# Fitting a minibinder to a DUF3553 surface

The surface this binder covers combines strands bearing hydrophobic and acidic side chains with nearby loops and a short helical stretch. It belongs to a DUF3553 domain-containing protein from Catellatospora, and the 80-residue minibinder meets it with two helices. All structures and binding effects here are computed, not measured.

Target sequence: MPAPRINPARRSPDEIAATDSYQPGDRVWVYRDRTWQAGIVSDTSPESAVVIRGGQRGVQEETVTAPHLMVRDDEYVYLDTVTYV

Starting binder: SRARRKLEVLMEVAAAQTEELKNEELSDEEIRLYLKSGENVMNAIHETVAEHGLTEYLPQVDELQKEFDAAKAAAERRLQ

Co-folded model of the target and the binder:
Amino acid sequence: MPAPRINPARRSPDEIAATDSYQPGDRVWVYRDRTWQAGIVSDTSPESAVVIRGGQRGVQEETVTAPHLMVRDDEYVYLDTVTYV
Amino acid sequence: SRARRKLEVLMEVAAAQTEELKNEELSDEEIRLYLKSGENVMNAIHETVAEHGLTEYLPQVDELQKEFDAAKAAAERRLQ
Repeated sequence: MPAPRINPARRSPDEIAATDSYQPGDRVWVYRDRTWQAGIVSDTSPESAVVIRGGQRGVQEETVTAPHLMVRDDEYVYLDTVTYV
Repeated sequence: SRARRKLEVLMEVAAAQTEELKNEELSDEEIRLYLKSGENVMNAIHETVAEHGLTEYLPQVDELQKEFDAAKAAAERRLQ
């Protein structure tokens, strides 16, 4: 499944899951640098989620809020996005 | 603890990526991507164990490393 293109500011409240509805190990899209990037949930709270993702320097952790997070239905690389034709 | 959860998530990712790397139908570009990603995840696992003293995980980490190394060697032969 390709990465979403929606701007977090345009998401309706009904489309945004609370950060504590995710579980450690969940595959997610994380909005960073104006793009949705592949990540995995490592921890959650009512206010935020901690997500691990791949990057140029290797594995990174990032704390994000609910509008910047969504479910990823992608069966390929857990930490890196693979673009499909 | 948060450190333990992070390590367990990383180990799941390493296992899954190692299995993907064994797929003989991967293109050369996919092989190179999965090799780099797998090395980064294995490095993060070792760093997390060392940083937080999670030495009870070392037998599992050693087994994952061996599995990754084997998959890596097989995939590198396919890049010929």

Each design alters the current lead, the best binder so far, and its changes carry forward only if it takes the lead. Numbered residues belong to the binder unless marked as the target's.

## Where helices 1 and 2 meet the target

Q: Is predicted binding increased, decreased or unchanged by p.Val9Glu, p.Ser37Ala, p.Asn40Tyr and p.Ala44Gly together?

A: Greatly decreased. In the starting binder, Val9 rests on target Pro24 and Ile40, Ser37 hydrogen-bonds to target Asp80, and Asn40 and Ala44 meet target Gly58 and Val59. The variant cannot be placed reliably. A charge against a hydrophobic patch is one plausible cause, but no change is isolated.

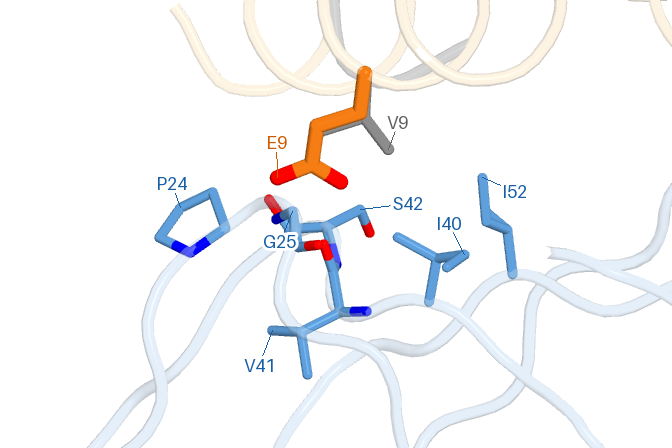
Overlaid on the earlier pose, p.Val9Glu is shown near target Pro24, Ile40 and Ile52, with the old side chain gray, the new orange and the target's residues blue. Throughout, dashed lines are the polar contacts of just the one model drawn; a bond that most other predictions lack is treated as absent in the text.

Q: True or false: p.Val41Thr alters predicted binding very little.

A: False; it improves, and this becomes the current lead. On helix 2, Val41 only grazes target Val59 and Leu79, whereas the similarly sized threonine offers a hydroxyl and hydrogen-bonds to target Thr81. The binder also shifts, gaining helix 1 contacts through Val13 and Gln17 while Ser37 and Asn40 release target Asp80 and Gly58, so the new bond may be only part of the benefit.

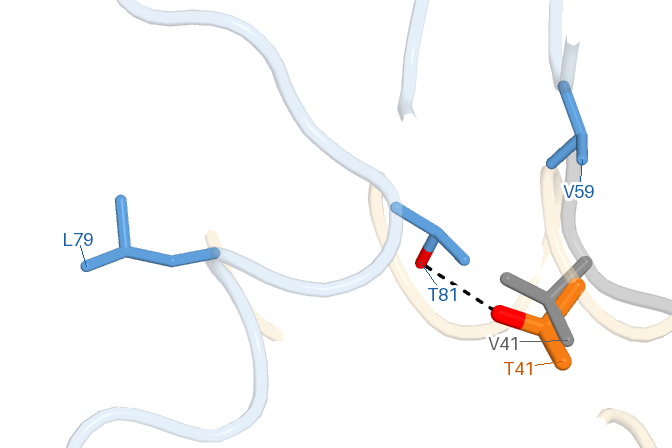
The p.Val41Thr change beside target Val59, Leu79 and Thr81.

Q: Is the p.Glu20Gln variant predicted to bind worse than the current lead?

A: Yes, it is worse. Glu20 on helix 1 lies against target Val77. Glutamine, similar in shape but neutral, holds no lasting contact, and Val13 loses touch with target Asp80. The lost packing probably explains the drop.

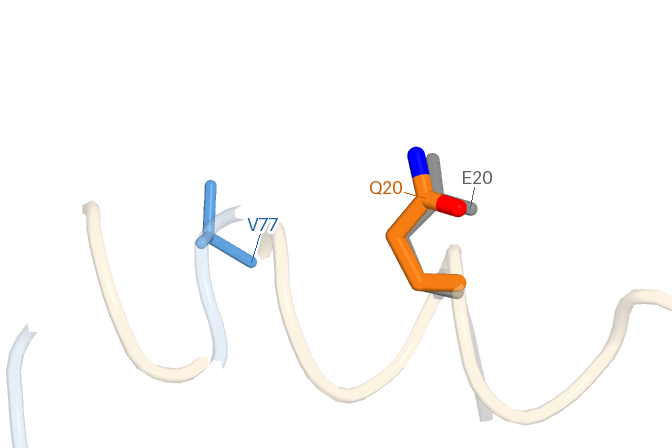
The p.Glu20Gln change beside target Val77.

Q: Weaker or stronger in the prediction: the binder with p.Lys36Gln?

A: Neither, so the lead stands. Lys36 on helix 2 has no stable partner, while glutamine hydrogen-bonds to the backbone of target Thr83. Val9 meanwhile loses contact with target Gly25, which may offset the gain.

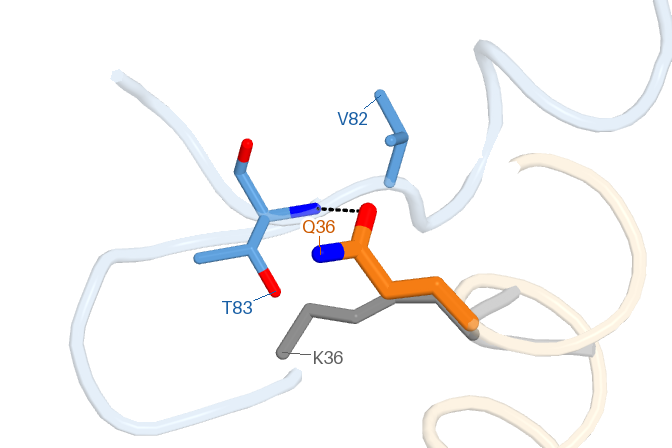
The p.Lys36Gln change near target Val82 and Thr83.

Q: Do p.Ala16Glu, p.Gln17Tyr, p.Glu30Pro and p.Leu58Asn leave computed binding increased, decreased or unchanged?

A: Decreased. Gln17 hydrogen-bonds to target Thr81 and the backbone of target Val77; tyrosine trades these bonds for one to target Asp80. Position 16 moves from target Val77 to Tyr78, which binder Leu33 no longer touches. This rearrangement may be the cost, though proline could also strain helix 2. Positions 30 and 58 stay out of regular contact.

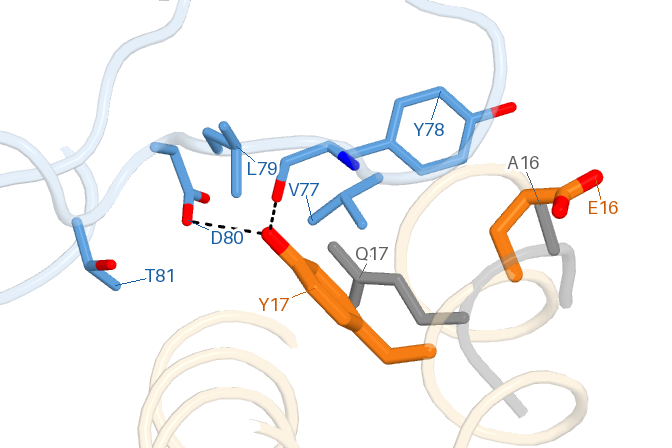
The p.Gln17Tyr and p.Ala16Glu changes along target Val77 to Thr81.

Q: True or false: p.Val13Ala makes little difference to modelled binding.

A: False; it improves, giving a new lead. Val13 on helix 1 presses against target Ile40 and Asp80, which alanine hardly reaches. Thr41 now nestles against target Thr81, although Glu20 leaves target Val77. A smaller side chain may let the helices settle more comfortably.

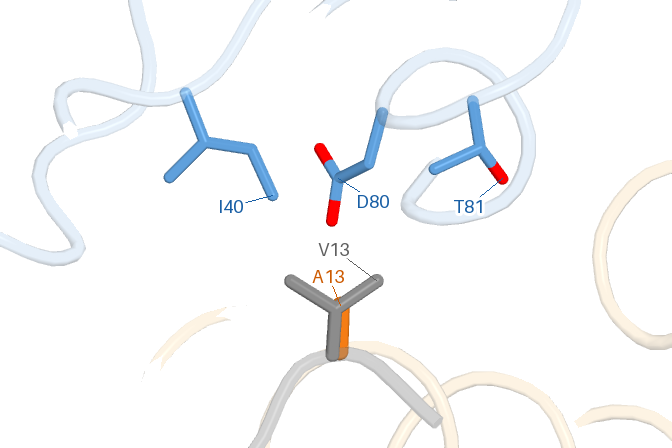
The p.Val13Ala change near target Ile40, Asp80 and Thr81.

## Around target Val77 and Thr81

Q: Is the p.Asn40Asp variant expected to bind worse than the current lead?

A: Yes, it is worse. In this lead, Asn40 hydrogen-bonds to the backbone of target Thr81, while aspartate merely brushes target Val59 and Thr81. Replacing an amide that can donate a hydrogen bond with a carboxylate that cannot is the likely problem.

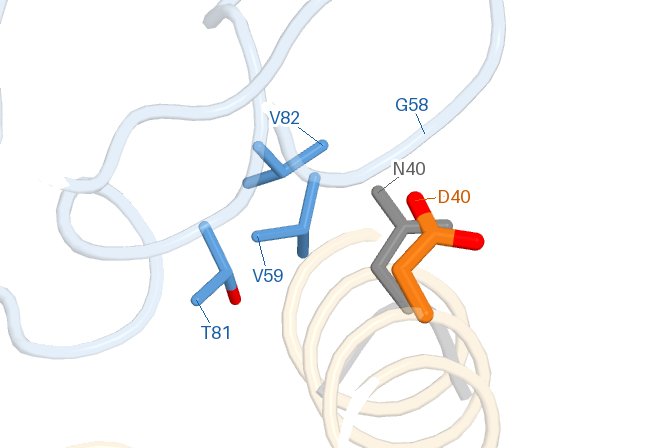
The p.Asn40Asp change near target Val59 and Thr81.

Q: Weaker or stronger, as modelled: the binder with p.Arg2Lys, p.Ala16Tyr, p.Gln17Ala and p.Tyr34Met?

A: Much weaker. Alanine loses Gln17's hydrogen bonds, and Met34 keeps target Tyr78 but gives up the tyrosine's contact with target Val77. Tyr16 does lean on target Val77, apparently without compensating, and position 2 stays marginal. The changes cannot be judged separately.

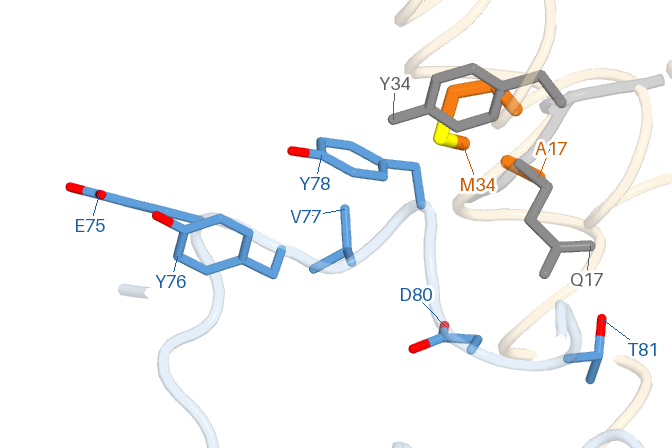
The p.Tyr34Met and p.Gln17Ala changes near target Val77, Tyr78 and Thr81.

## The target's strands and neighboring loops

Q: Classify predicted binding with p.Arg2Gly, p.Leu10Lys, p.Lys36Asn and p.Asn40Phe: increased, decreased or unchanged?

A: Sharply decreased, with no dependable binding geometry. In the lead, Leu10 touches target Ile52, Lys36 touches target Val82, and Arg2 contributes little contact. Putting a charge beside that isoleucine and removing Asn40's hydrogen-bonding amide could both hurt.

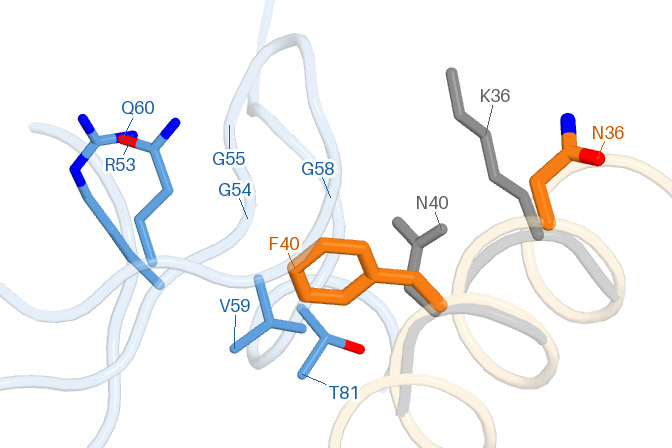
The p.Asn40Phe and p.Lys36Asn changes, overlaid on the earlier pose near target Gly58, Val59 and Thr81.

Q: True or false: p.Val9Tyr, p.Ala13Asn, p.Leu33Tyr and p.Asn40Tyr hardly affect computed binding.

A: False; it deteriorates severely. Val9 normally fits among target Pro24, Gly25, Ile40 and Ile52, and Leu33 against target Tyr78. Every replacement is larger, which suggests crowding, but the modelled complex is too uncertain to show where.

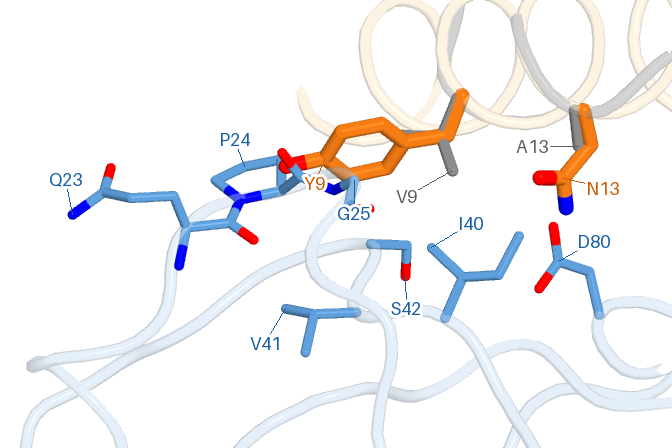
The p.Val9Tyr and p.Ala13Asn changes, overlaid on the earlier pose near target Pro24, Gly25, Ile40 and Asp80.

Q: Is p.Leu10Phe predicted to make a worse binder than the current lead?

A: Yes, far worse. Leu10 sits against target Ile52, and with phenylalanine no convincing arrangement emerges. Both side chains are hydrophobic, so the ring's bulk and rigid shape are probably at fault.

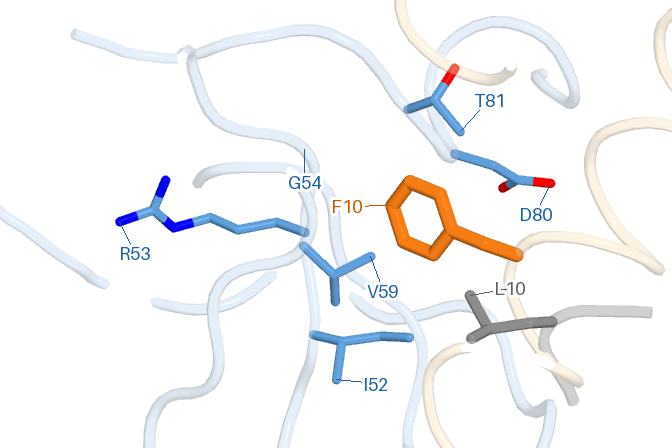
The p.Leu10Phe change near target Ile52, Val59 and Thr81.

Q: Weaker or stronger, by prediction: the binder with p.Arg5Thr, p.Asp28Lys, p.Lys36Gln and p.Pro59Lys?

A: Stronger, and all four changes carry forward. Thr5 keeps arginine's contact with target Pro24 but loses its salt bridge to target Asp43. Position 36 swaps packing against target Val82 for a hydrogen bond to the backbone of target Thr83. Asn40 also bonds to that threonine, and Glu20 returns to target Val77.

Positions 28 and 59 make no persistent contact before or after. Since p.Lys36Gln alone is neutral in an earlier lead, no single change earns the credit.

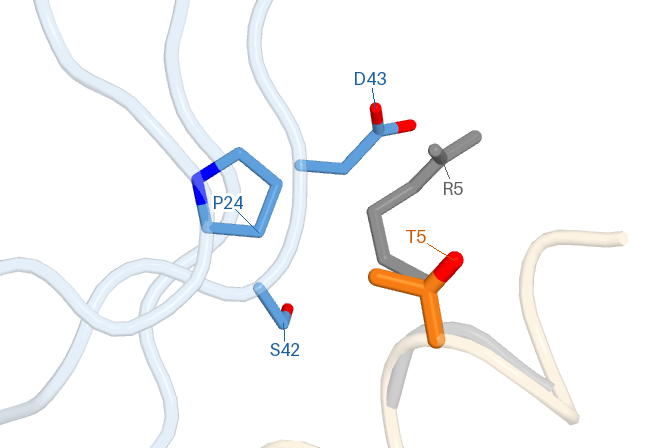
The p.Arg5Thr change near target Pro24, Ser42 and Asp43.

## The target's helical patch and the binder's scaffold

Q: Is modelled binding increased, decreased or unchanged with p.Arg2Asn, p.Ala16Phe, p.Gln17Val and p.Leu33Asp?

A: Heavily decreased, and the binder's position becomes uncertain. The changes remove the arginine now paired with target Asp43, enlarge Ala16 beside target Val77, take away Gln17's amide and charge the position facing target Tyr78. Any of these could contribute.

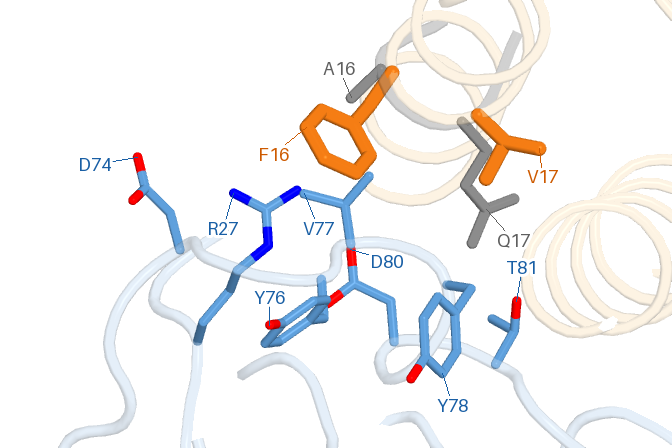
The p.Ala16Phe and p.Gln17Val changes, overlaid on the earlier pose near target Val77, Tyr78 and Thr81.

Q: True or false: p.Ala13Val, p.Gln17Ile, p.Glu20Val and p.Leu33Glu leave predicted binding much the same.

A: False; it deteriorates greatly, with no trustworthy complex. Position 13 regains the less favored valine, and Glu20 is replaced beside target Val77. Again position 17 loses its hydrogen-bonding group and position 33 turns acidic, which makes both suspects without isolating either.

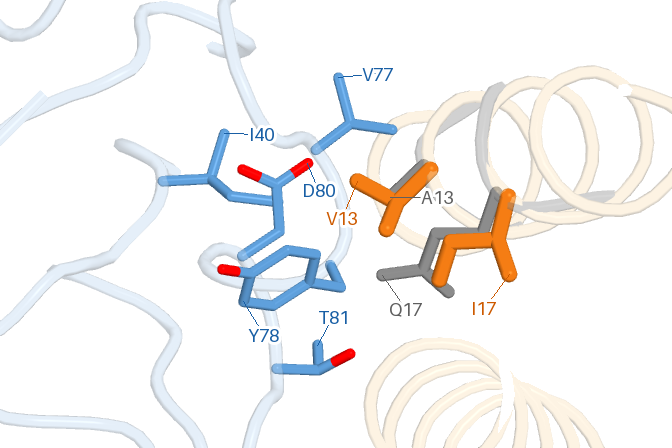
The p.Gln17Ile and p.Ala13Val changes, overlaid on the earlier pose near target Ile40, Val77 and Thr81.

Q: Is the p.Leu33Thr variant computed to bind worse than the current lead?

A: Yes, much worse. Leu33 on helix 2 rests against target Tyr78, a contact the shorter, more polar threonine fails to keep. Tyr34 also loses target Val77, and Gln36 its bond to target Thr83, suggesting that leucine steadies this whole stretch.

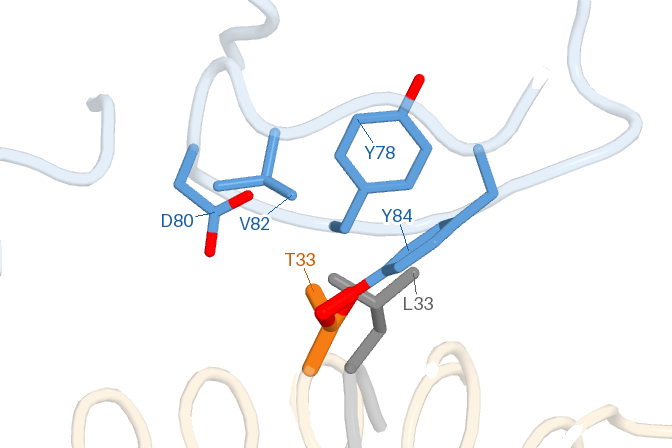
The p.Leu33Thr change near target Tyr78, Val82 and Tyr84.

Q: Weaker or stronger, as computed: the binder with p.Leu58Val?

A: Neither, and the lead keeps its leucine. Position 58 lies on helix 3, where neither side chain engages the target, so this modest hydrophobic swap seems tolerated.

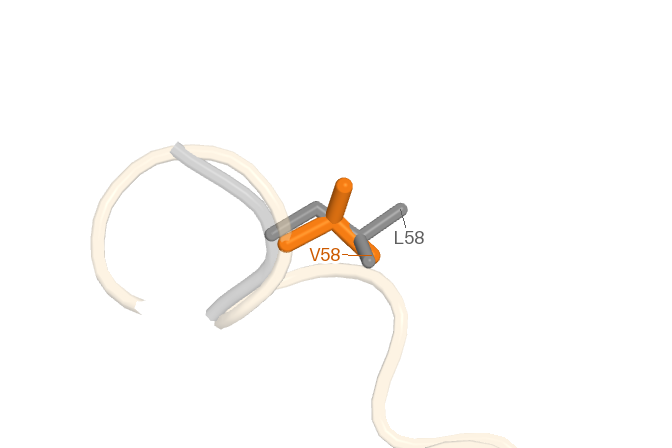
The p.Leu58Val change, with no target residue close enough to draw.

## What this surface asks of a binder

The best design carries p.Arg5Thr, p.Val13Ala, p.Asp28Lys, p.Lys36Gln, p.Val41Thr and p.Pro59Lys. It has a confidently modelled interface and is predicted to bind far better than the start.

Final binder: SRARTKLEVLMEAAAAQTEELKNEELSKEEIRLYLQSGENTMNAIHETVAEHGLTEYLKQVDELQKEFDAAKAAAERRLQ

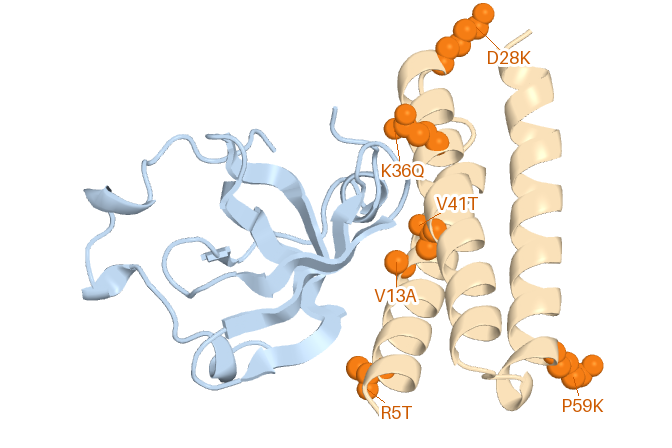
The final complex, with the target pale blue, the binder pale orange and side chains that differ from the start as orange spheres.

The predictions favor well-fitted aliphatic side chains: Leu10 against target Ile52, Leu33 against target Tyr78, and a small alanine at position 13. They also favor neutral hydrogen-bonding partners for target Thr81, namely Asn40 and Thr41, and glutamate over glutamine at position 20. Val9 on the hydrophobic strand patch, and Gln17 and Tyr34 around target Val77, look worth keeping too, though that evidence comes only from combined changes.

The predictions argue against phenylalanine at position 10, threonine at 33 and aspartate at 40. More tentatively, they discourage charge or bulk at 9, an acid at 33 and losing the amide at 17.